A nanobody against a GIY-YIG domain protein from Flavobacteriales

A leucine in a helix near the target's C-terminus offers a binder two things at once: a nonpolar side chain to lie against and a backbone to hydrogen-bond with. The target is a GIY-YIG domain-containing protein from Flavobacteriales, possibly one domain of it, and the binder is a 126-residue nanobody. No design here has been made or assayed, so every structure and outcome is a prediction.

Target sequence: MSYYVYILYSKTLDRYYIGQTQNLEERIKRHNSKHKGFTGKTNDWIILYREVFANRREAIKREKEIKNKKSRKYIEYLLSEK

Starting nanobody: QVQLQESGGGLVMTGGSLRLSCAVSGRTDDTIGAAWFRQAPGKEREFVSGMYYHNGKTYSADSVKDRFTISRDKTKNTVYLQMNSLKPEDTAVYYCAALEQGSPGRGSRPESYEYWGQGTQVTVSS

Predicted complex (target, then binder):
Amino acid sequence: MSYYVYILYSKTLDRYYIGQTQNLEERIKRHNSKHKGFTGKTNDWIILYREVFANRREAIKREKEIKNKKSRKYIEYLLSEK
Amino acid sequence: QVQLQESGGGLVMTGGSLRLSCAVSGRTDDTIGAAWFRQAPGKEREFVSGMYYHNGKTYSADSVKDRFTISRDKTKNTVYLQMNSLKPEDTAVYYCAALEQGSPGRGSRPESYEYWGQGTQVTVSS
């Protein structure tokens, strides 16, 4: 069973979004549907990046680590990091 | 489902220039970036330069960052590598690779790329 930490981007909003899920395809469809959350403001979300974890605790820890940087520059560094 | 074809390699003198092309075809709507890698005989494939399409940002290995430039022509679905001030150490087979949505890992690592071209030889002579 796999847990994913992922980064989305919307060109319309010019914004990144960080999330965690067990079902990446289903979650991205939900993000691109009209709904109340932050990602429901638009339907052009693309997934740029994902990391895979064997357990949920490690995935949540990683998600929080990335979110806590509160830095667009850090996200862009992650995308290109060697 | 994504196909890549490199061209533009050849023999060039030290200090010369080449421009490599990578034609990208097939299901290109899901691609989010591209990169060039190279492999010399007896060495591992190494990252050269890459880009993400969403923000146009490029990134390059330190050894080439002042000499090589990656770019893209969206209308032709073609990625380029402009190589200037070539050195014998740049001799290698050059591969282009495409990054699909949801790729694992980072853009400078070869395991992040699912689709690869067959390569084009670049030879830099003294």
């Amino acid at each position: 069973m796999s847990y994913y930490v992922y980064i989305l981007y919307s060109k319309t909003l010019d914004r990144y979004y960080i999330g965690q899920t067990q079902n990446l395809e289903e979650r991205i469809k939900r993000h691109n549907s009209k709904h109340k959350g932050f990602t429901g403001k638009t339907n052009d979300w693309i997934i740029l990046y994902r990391e895979v974890f064997a357990n949920r605790r490690e995935a949540i820890k990683r998600e929080k680590e990335i979110k806590n940087k509160k830095s667009r520059k850090y996200i862009e560094y992650l995308l290109s990091e060697k | 489902q994504v196909q890549l074809q490199e061209s533009g390699g050849g023999l060039v003198m030290t200090g010369g220039s080449l421009r490599l092309s990578c034609a990208v075809s097939g299901r290109t709507d899901d691609t989010i970036g591209a990169a060039w890698f190279r492999q010399a005989p007896g060495k591992e494939r190494e990252f050269v330069s890459g880009m993400y399409y969403h923000n146009g940002k490029t990134y390059s290995a330190d050894s080439v960052k002042d000499r090589f430039t990656i770019s893209r022509d969206k209308t032709k679905n073609t990625v380029y590598l402009q190589m200037n001030s070539l050195k014998p150490e740049d001799t290698a087979v050059y591969y282009c690779a495409a990054l699909e949505q949801g790729s694992p890992g980072r853009g400078s690592r070869p395991e992040s790329y699912e689709y690869w071209g067959q390569g084009t030889q670049v030879t830099v002579s003294s």

Numbering runs sequentially along each chain, with no antibody scheme. The leucine is target L79, and it is met by binder Y52 and G107. The nanobody's CDR2 also reaches target Y9, Y16, L48, E76 and S80, while CDR3 runs along the strand from I46 to E51 and on to the terminal E81 and K82. Each variant is compared with the baseline, the best design up to that point.

1. What does G to T at position 105, in CDR3, do? It is predicted to weaken binding. The binder's glycine only grazes target Y49 and R50, and with threonine the complex cannot be modelled reliably. A branched side chain may restrict a bend that glycine allows. The starting design remains the baseline.

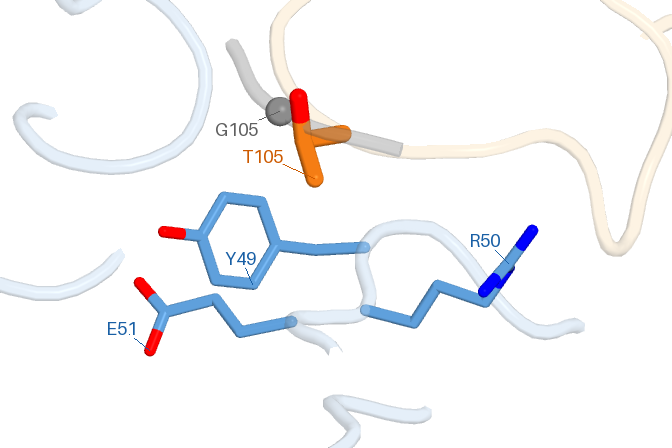
G to T at position 105 near target Y49, R50 and E51, with the old side chain in gray, the new one in orange and target residues in blue. Dashes in these pictures mark polar contacts in a single prediction; the discussion ignores those that don't recur across predictions.

2. How does Y to K at position 59, in CDR2, fare? The variant underperforms in silico and is dropped. The binder's tyrosine rests against target S80, whereas the lysine variant has no dependable placement. A flexible, charged chain is probably a poor substitute for a flat ring here.

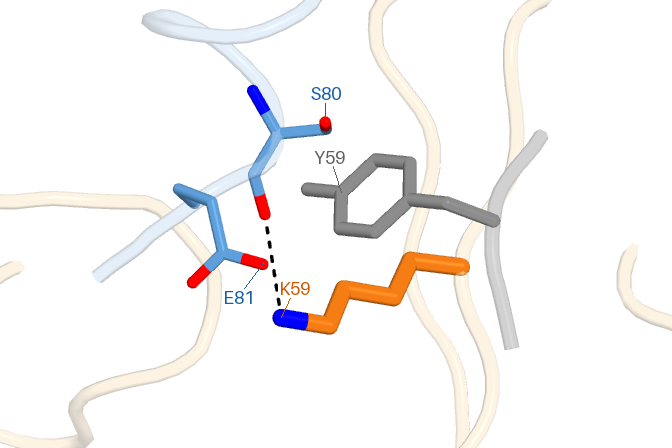
Y to K at position 59, with target S80 and E81.

3. What happens when Y to K at position 59 and G to T at position 105 come together? Predicted binding weakens sharply, and again no trustworthy complex emerges. Each mutation is unfavorable alone, and giving up the ring on target S80 and the glycine beside target Y49 and R50 seems to compound the cost. Neither is kept.

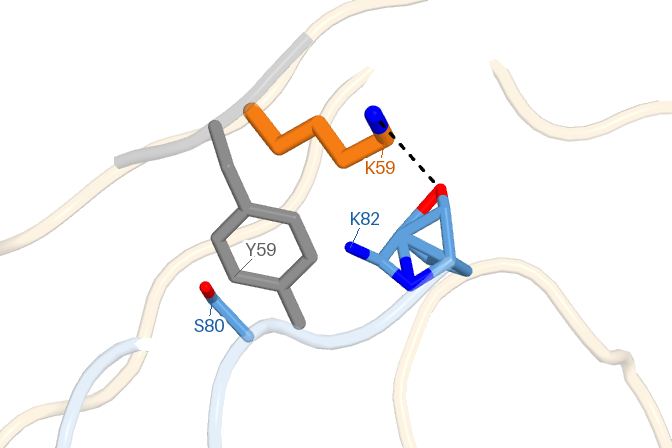
Y to K at position 59 in the double variant, with target S80 and K82.

4. What follows from Q to M at position 101, in CDR3? Binding is predicted to weaken, so glutamine stays. It lies against target I46 and I47 and hydrogen-bonds to the I47 backbone. Methionine is similar in length but has no amide, which may be the missing ingredient, though the variant's position on the target is too uncertain to tell.

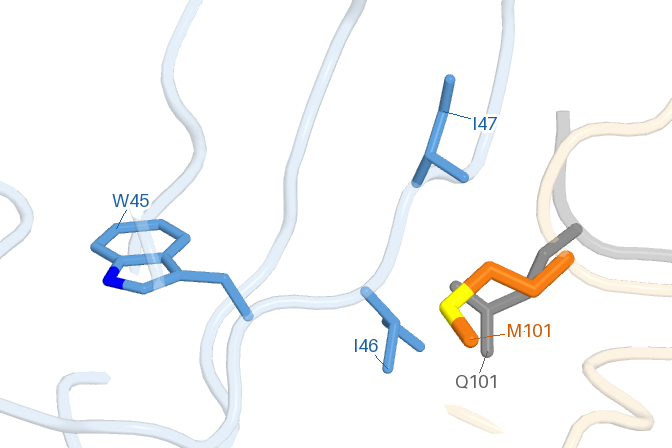
Q to M at position 101, with target W45, I46 and I47.

5. What about Y to R at position 52, in CDR2, with P to A at position 104, in CDR3? The pair outperforms the baseline in silico and replaces it. Arginine keeps tyrosine's packing and backbone bond at target L79 and adds a bond to the target L48 backbone. Alanine trades proline's packing on target R50 for a backbone-to-backbone hydrogen bond, plausibly helped by the NH that proline lacks. Elsewhere, binder R106 loses its salt bridge to target E51, and binder K74 is no longer near the like charge of target K11. This variant alone cannot divide the credit between the mutations.

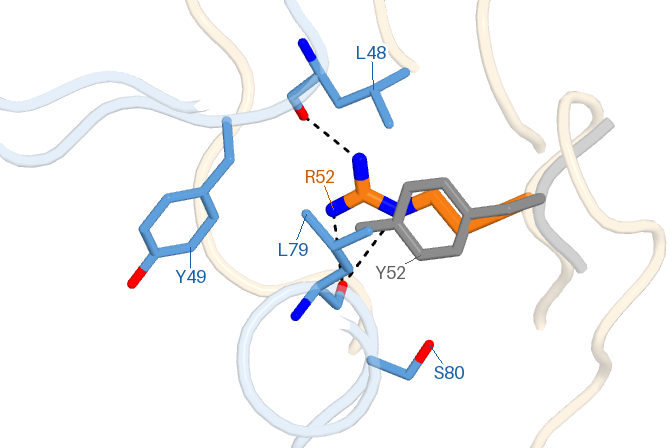
Y to R at position 52, with target L48, Y49, L79 and S80.

6. Does R to Q at position 109, in CDR3, make a difference? Predicted binding is essentially unchanged, and the baseline stands. The binder's arginine only brushes target E81, and glutamine only brushes target K82, so the charge appears to contribute little in this design.

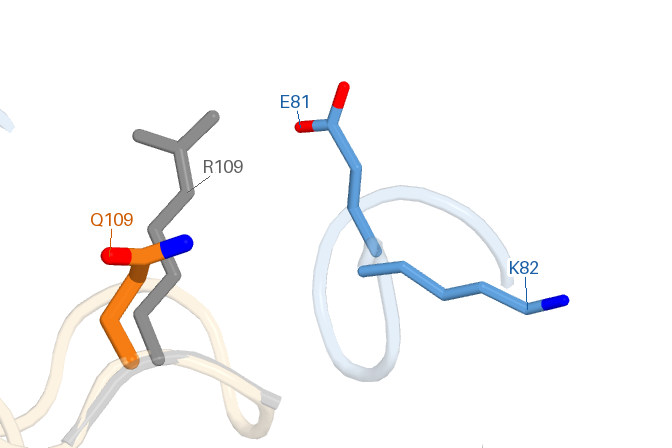
R to Q at position 109, with target E81 and K82.

7. What is the effect of P to I at position 110, also in CDR3? It is predicted to strengthen binding and joins the baseline. Neither residue makes lasting contact with the target, and the one change elsewhere is that binder K57 stops leaning on target E76. The contacts do not explain the gain; a change in loop shape is one possibility.

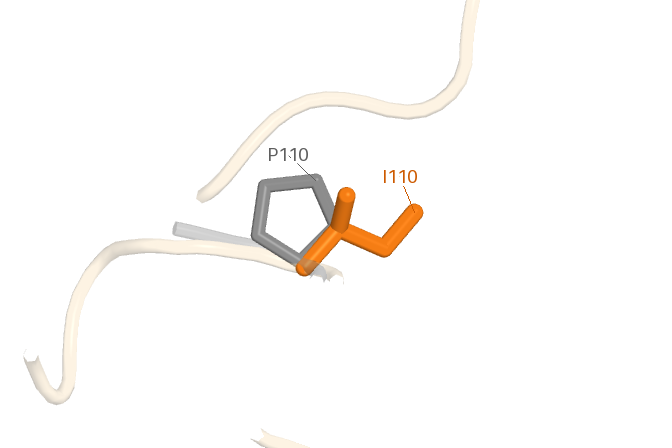
P to I at position 110, with no target residue close enough to be drawn.

8. How does the interface respond to G to R at position 107, in CDR3? This variant underperforms in silico and is set aside. The binder's glycine bonds backbone to backbone with target L79. Arginine bonds to the target K82 backbone instead, and binder R106 gains packing on target E51. The new contacts apparently do not make up for the bond to L79.

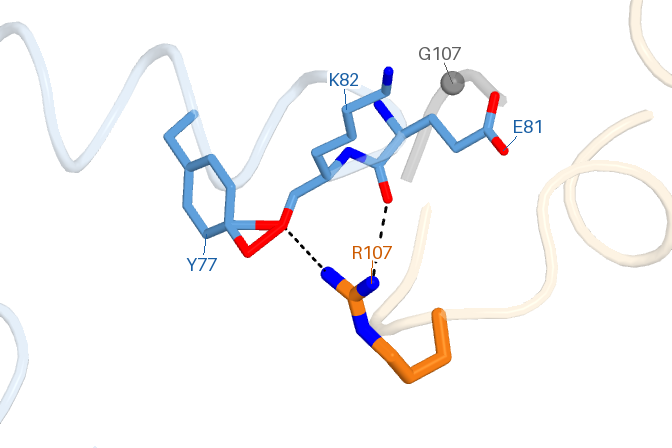
G to R at position 107, with the old binder laid onto the new pose and target Y77, E81 and K82 drawn.

9. And the opposite charge, G to E at position 107? It is predicted to weaken binding greatly, so glycine is retained. The bond to target L79 goes again, and glutamate, though its backbone bonds to target E81, sits near that residue's negative charge. The nanobody shifts: its E100 gains a salt bridge to target R50 and its G102 bonds to the target strand, but its R52 lets go of target L48 and its H54 of target Y16. Since both charges lose the L79 bond, lack of room is the likely shared problem, with repulsion perhaps adding to it here.

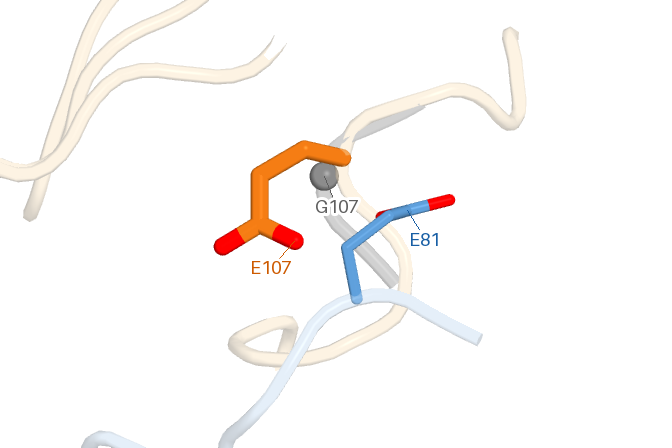
G to E at position 107, with the old binder laid onto the new pose and target E81 drawn.

10. What comes of R to Q at position 106, in CDR3? The variant ties with the baseline in silico and is not adopted. Both side chains lie against target Y49 and E81. Glutamine removes a positive charge near target R62 and hydrogen-bonds to E81, while binder D62 gains a salt bridge to target K82. The shared packing may matter more than the charge.

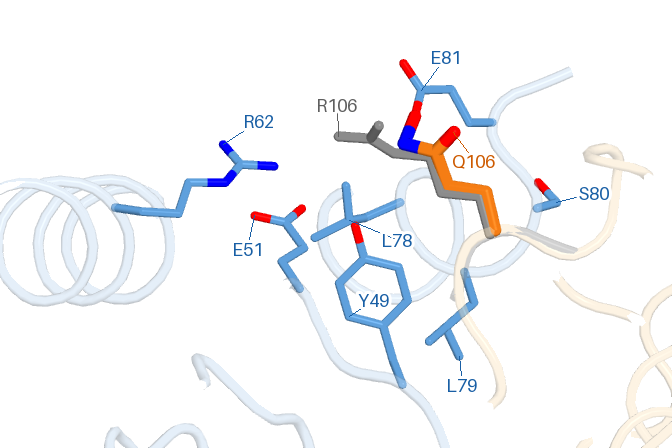
R to Q at position 106, with target residues including Y49, E51, R62 and E81.

11. What does G to L at position 102, in CDR3, change? Predicted binding stays about level, and the mutation is not carried forward. Leucine preserves the hydrogen bond from the binder's backbone to target R50 and reaches target L24 and E25. There seems to be room here, but extra contact does not automatically bring a gain.

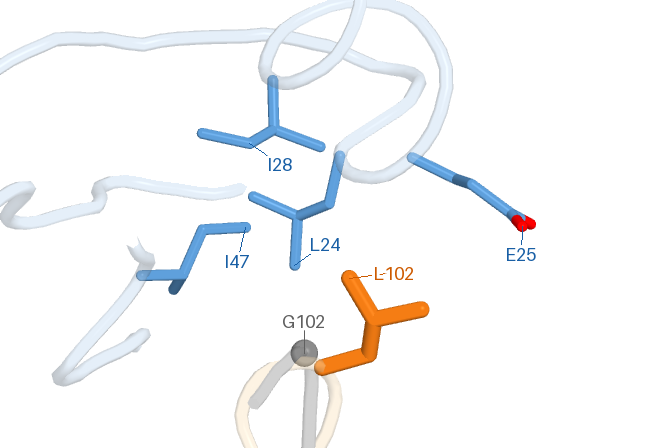
G to L at position 102, with target L24, E25, I28 and I47.

12. How does N to P at position 55, in CDR2, turn out? It underperforms by a wide margin in silico, with no credible docked structure, and is discarded. In this baseline the asparagine has only slight contact with target Y16 and E76. Proline removes a backbone NH and restricts the chain, so it may distort the turn that presents binder H54 to target Y9, Y16 and L48.

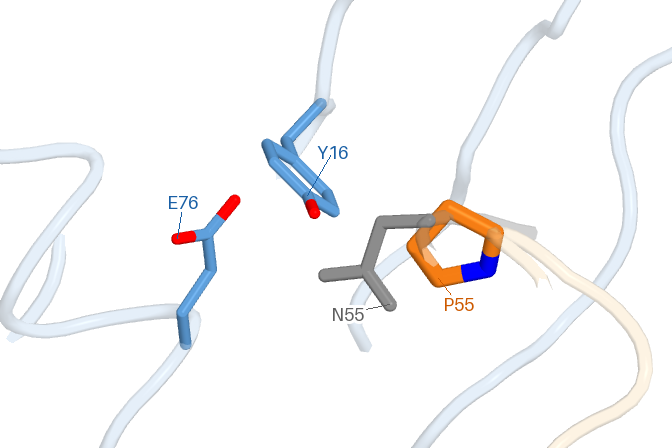
N to P at position 55, with target Y16 and E76.

13. What if the starting residue returns, with R to Y at position 52? The reversal is predicted to weaken binding, so arginine stays. The binder's tyrosine still lies on target L79 and bonds to its backbone, but the bond to the target L48 backbone is gone. This isolates a benefit of arginine, probably because its long chain and several hydrogen-bond donors can link the target's strand and helix.

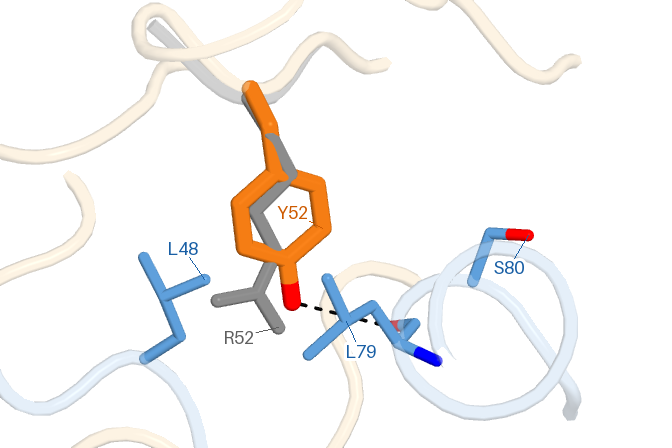
R to Y at position 52, with target L48, L79 and S80.

14. And R to T at position 52? Predicted binding falls steeply, the nanobody can no longer be placed with confidence, and the baseline holds. Threonine is probably too short to reach either target L48 or L79. That reading fits the series: arginine bonds to both and does best, while tyrosine bonds to one and comes next.

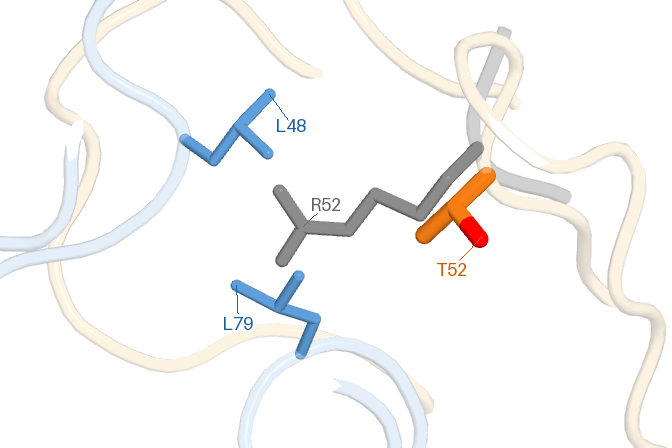
R to T at position 52, with target L48 and L79.

15. Where does S to Q at position 108, in CDR3, lead? It outperforms in silico and becomes the baseline. Serine already bonds to the backbone of target S80 and E81 and touches target K82. Glutamine still bonds to both, with the backbone-to-backbone link moving from S80 to E81, and lies against E81 as well as K82. Binder G107 gains a backbone bond to E81, and binder R109 settles against K82. The longer polar side chain seems to help the loop hold the target's tail.

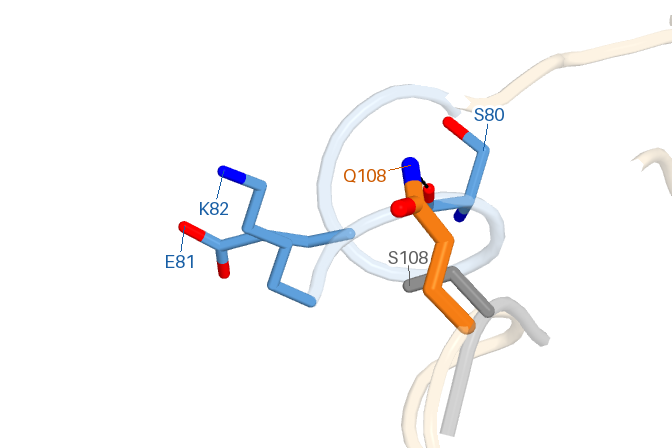
S to Q at position 108, with target S80, E81 and K82.

16. What results from A to Y at position 104 together with Q to S at position 108? The pair is predicted to weaken binding substantially, and neither is kept. Tyrosine contacts target Y4, R50 and V52 and hydrogen-bonds to R50, but alanine's backbone-to-backbone bond is lost. Serine holds only the target K82 backbone. Binder residues 102, 103 and 105 gain backbone bonds to the strand, while binder Q101 loses packing on target I47, and binder R106 loses target Y49 and its salt bridge to E81. Serine undoes the previous gain and the bulky ring may displace the loop, but tyrosine is not tried alone.

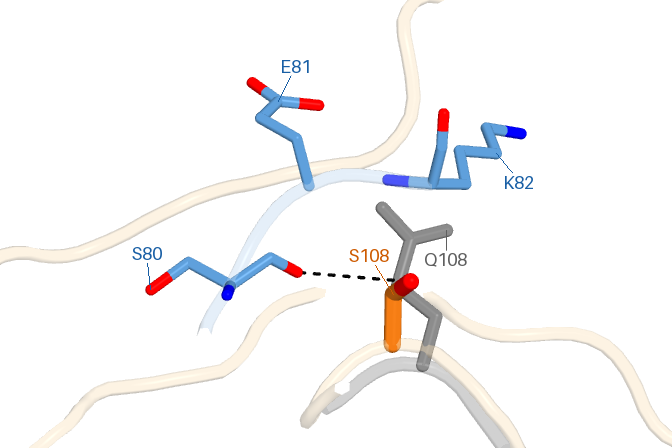
Q to S at position 108 in the double variant, with target S80, E81 and K82.

17. How does Q to L at position 108 compare? Leucine underperforms in silico, and glutamine remains. The backbone bond to target E81 survives, but leucine merely rests on target S80 without bonding to it, and positions 106 and 108 both lose their packing on target E81 and K82. New contacts, including binder F47 on target K82 and binder G105 with the R50 backbone, apparently do not compensate. Taken with serine, this suggests that the position benefits from both reach and a polar tip.

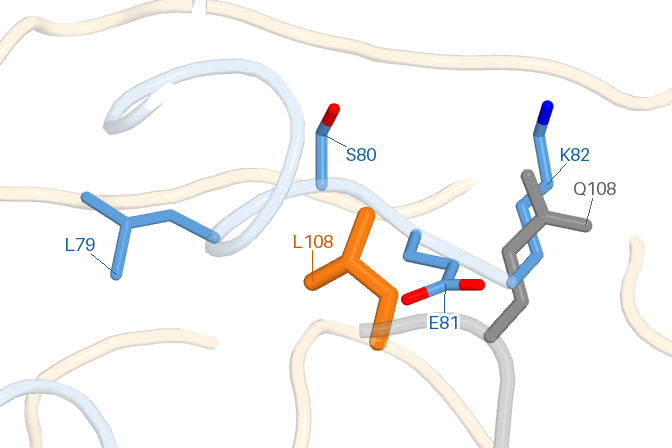
Q to L at position 108, with target L79, S80, E81 and K82.

The best design overall is variant 15, which carries Y to R at position 52, P to A at position 104, S to Q at position 108 and P to I at position 110. It far outperforms the starting nanobody in silico, and its interface is modelled with confidence.

Final nanobody: QVQLQESGGGLVMTGGSLRLSCAVSGRTDDTIGAAWFRQAPGKEREFVSGMRYHNGKTYSADSVKDRFTISRDKTKNTVYLQMNSLKPEDTAVYYCAALEQGSAGRGQRIESYEYWGQGTQVTVSS

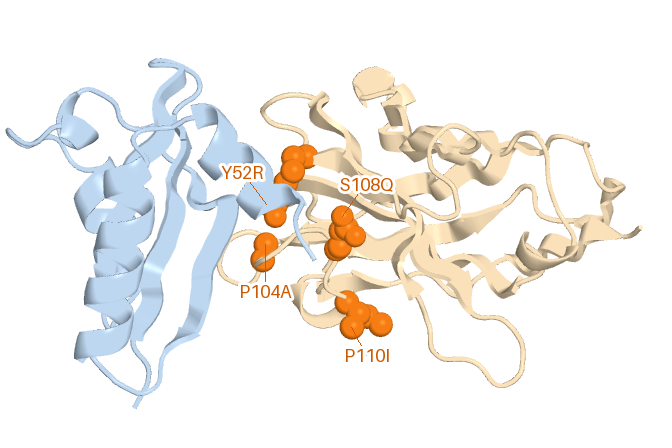
The whole final complex, with the target in pale blue, the binder in pale orange and the side chains that differ from the start as orange spheres.

For this target, the predictions favor a binder that hydrogen-bonds to exposed backbone along the I47 to R50 strand and the L79 to K82 tail. On the binder, that means a long donor at 52 to span target L48 and L79, glutamine at 101 for I47, glycine at 107 against L79 and E81, and a long polar residue at 108 for S80 to K82. Alanine at 104, bonding to target R50, belongs to the best design but is never assessed alone. Binder I32 and H54 cover target L48, H54 also meets Y9 and Y16, and a ring at 59 suits S80. Isoleucine is favored over proline at 110, for reasons the contacts leave open.

The predictions are indifferent to leucine at binder position 102 and glutamine at 106 or 109, in the backgrounds tried. They disfavor threonine or tyrosine at 52, proline at 55, lysine at 59, methionine at 101, threonine at 105, either charge at 107, and leucine or serine at 108. Above all, they caution against adding side-chain contacts at the expense of the backbone bonds to target L48 and L79.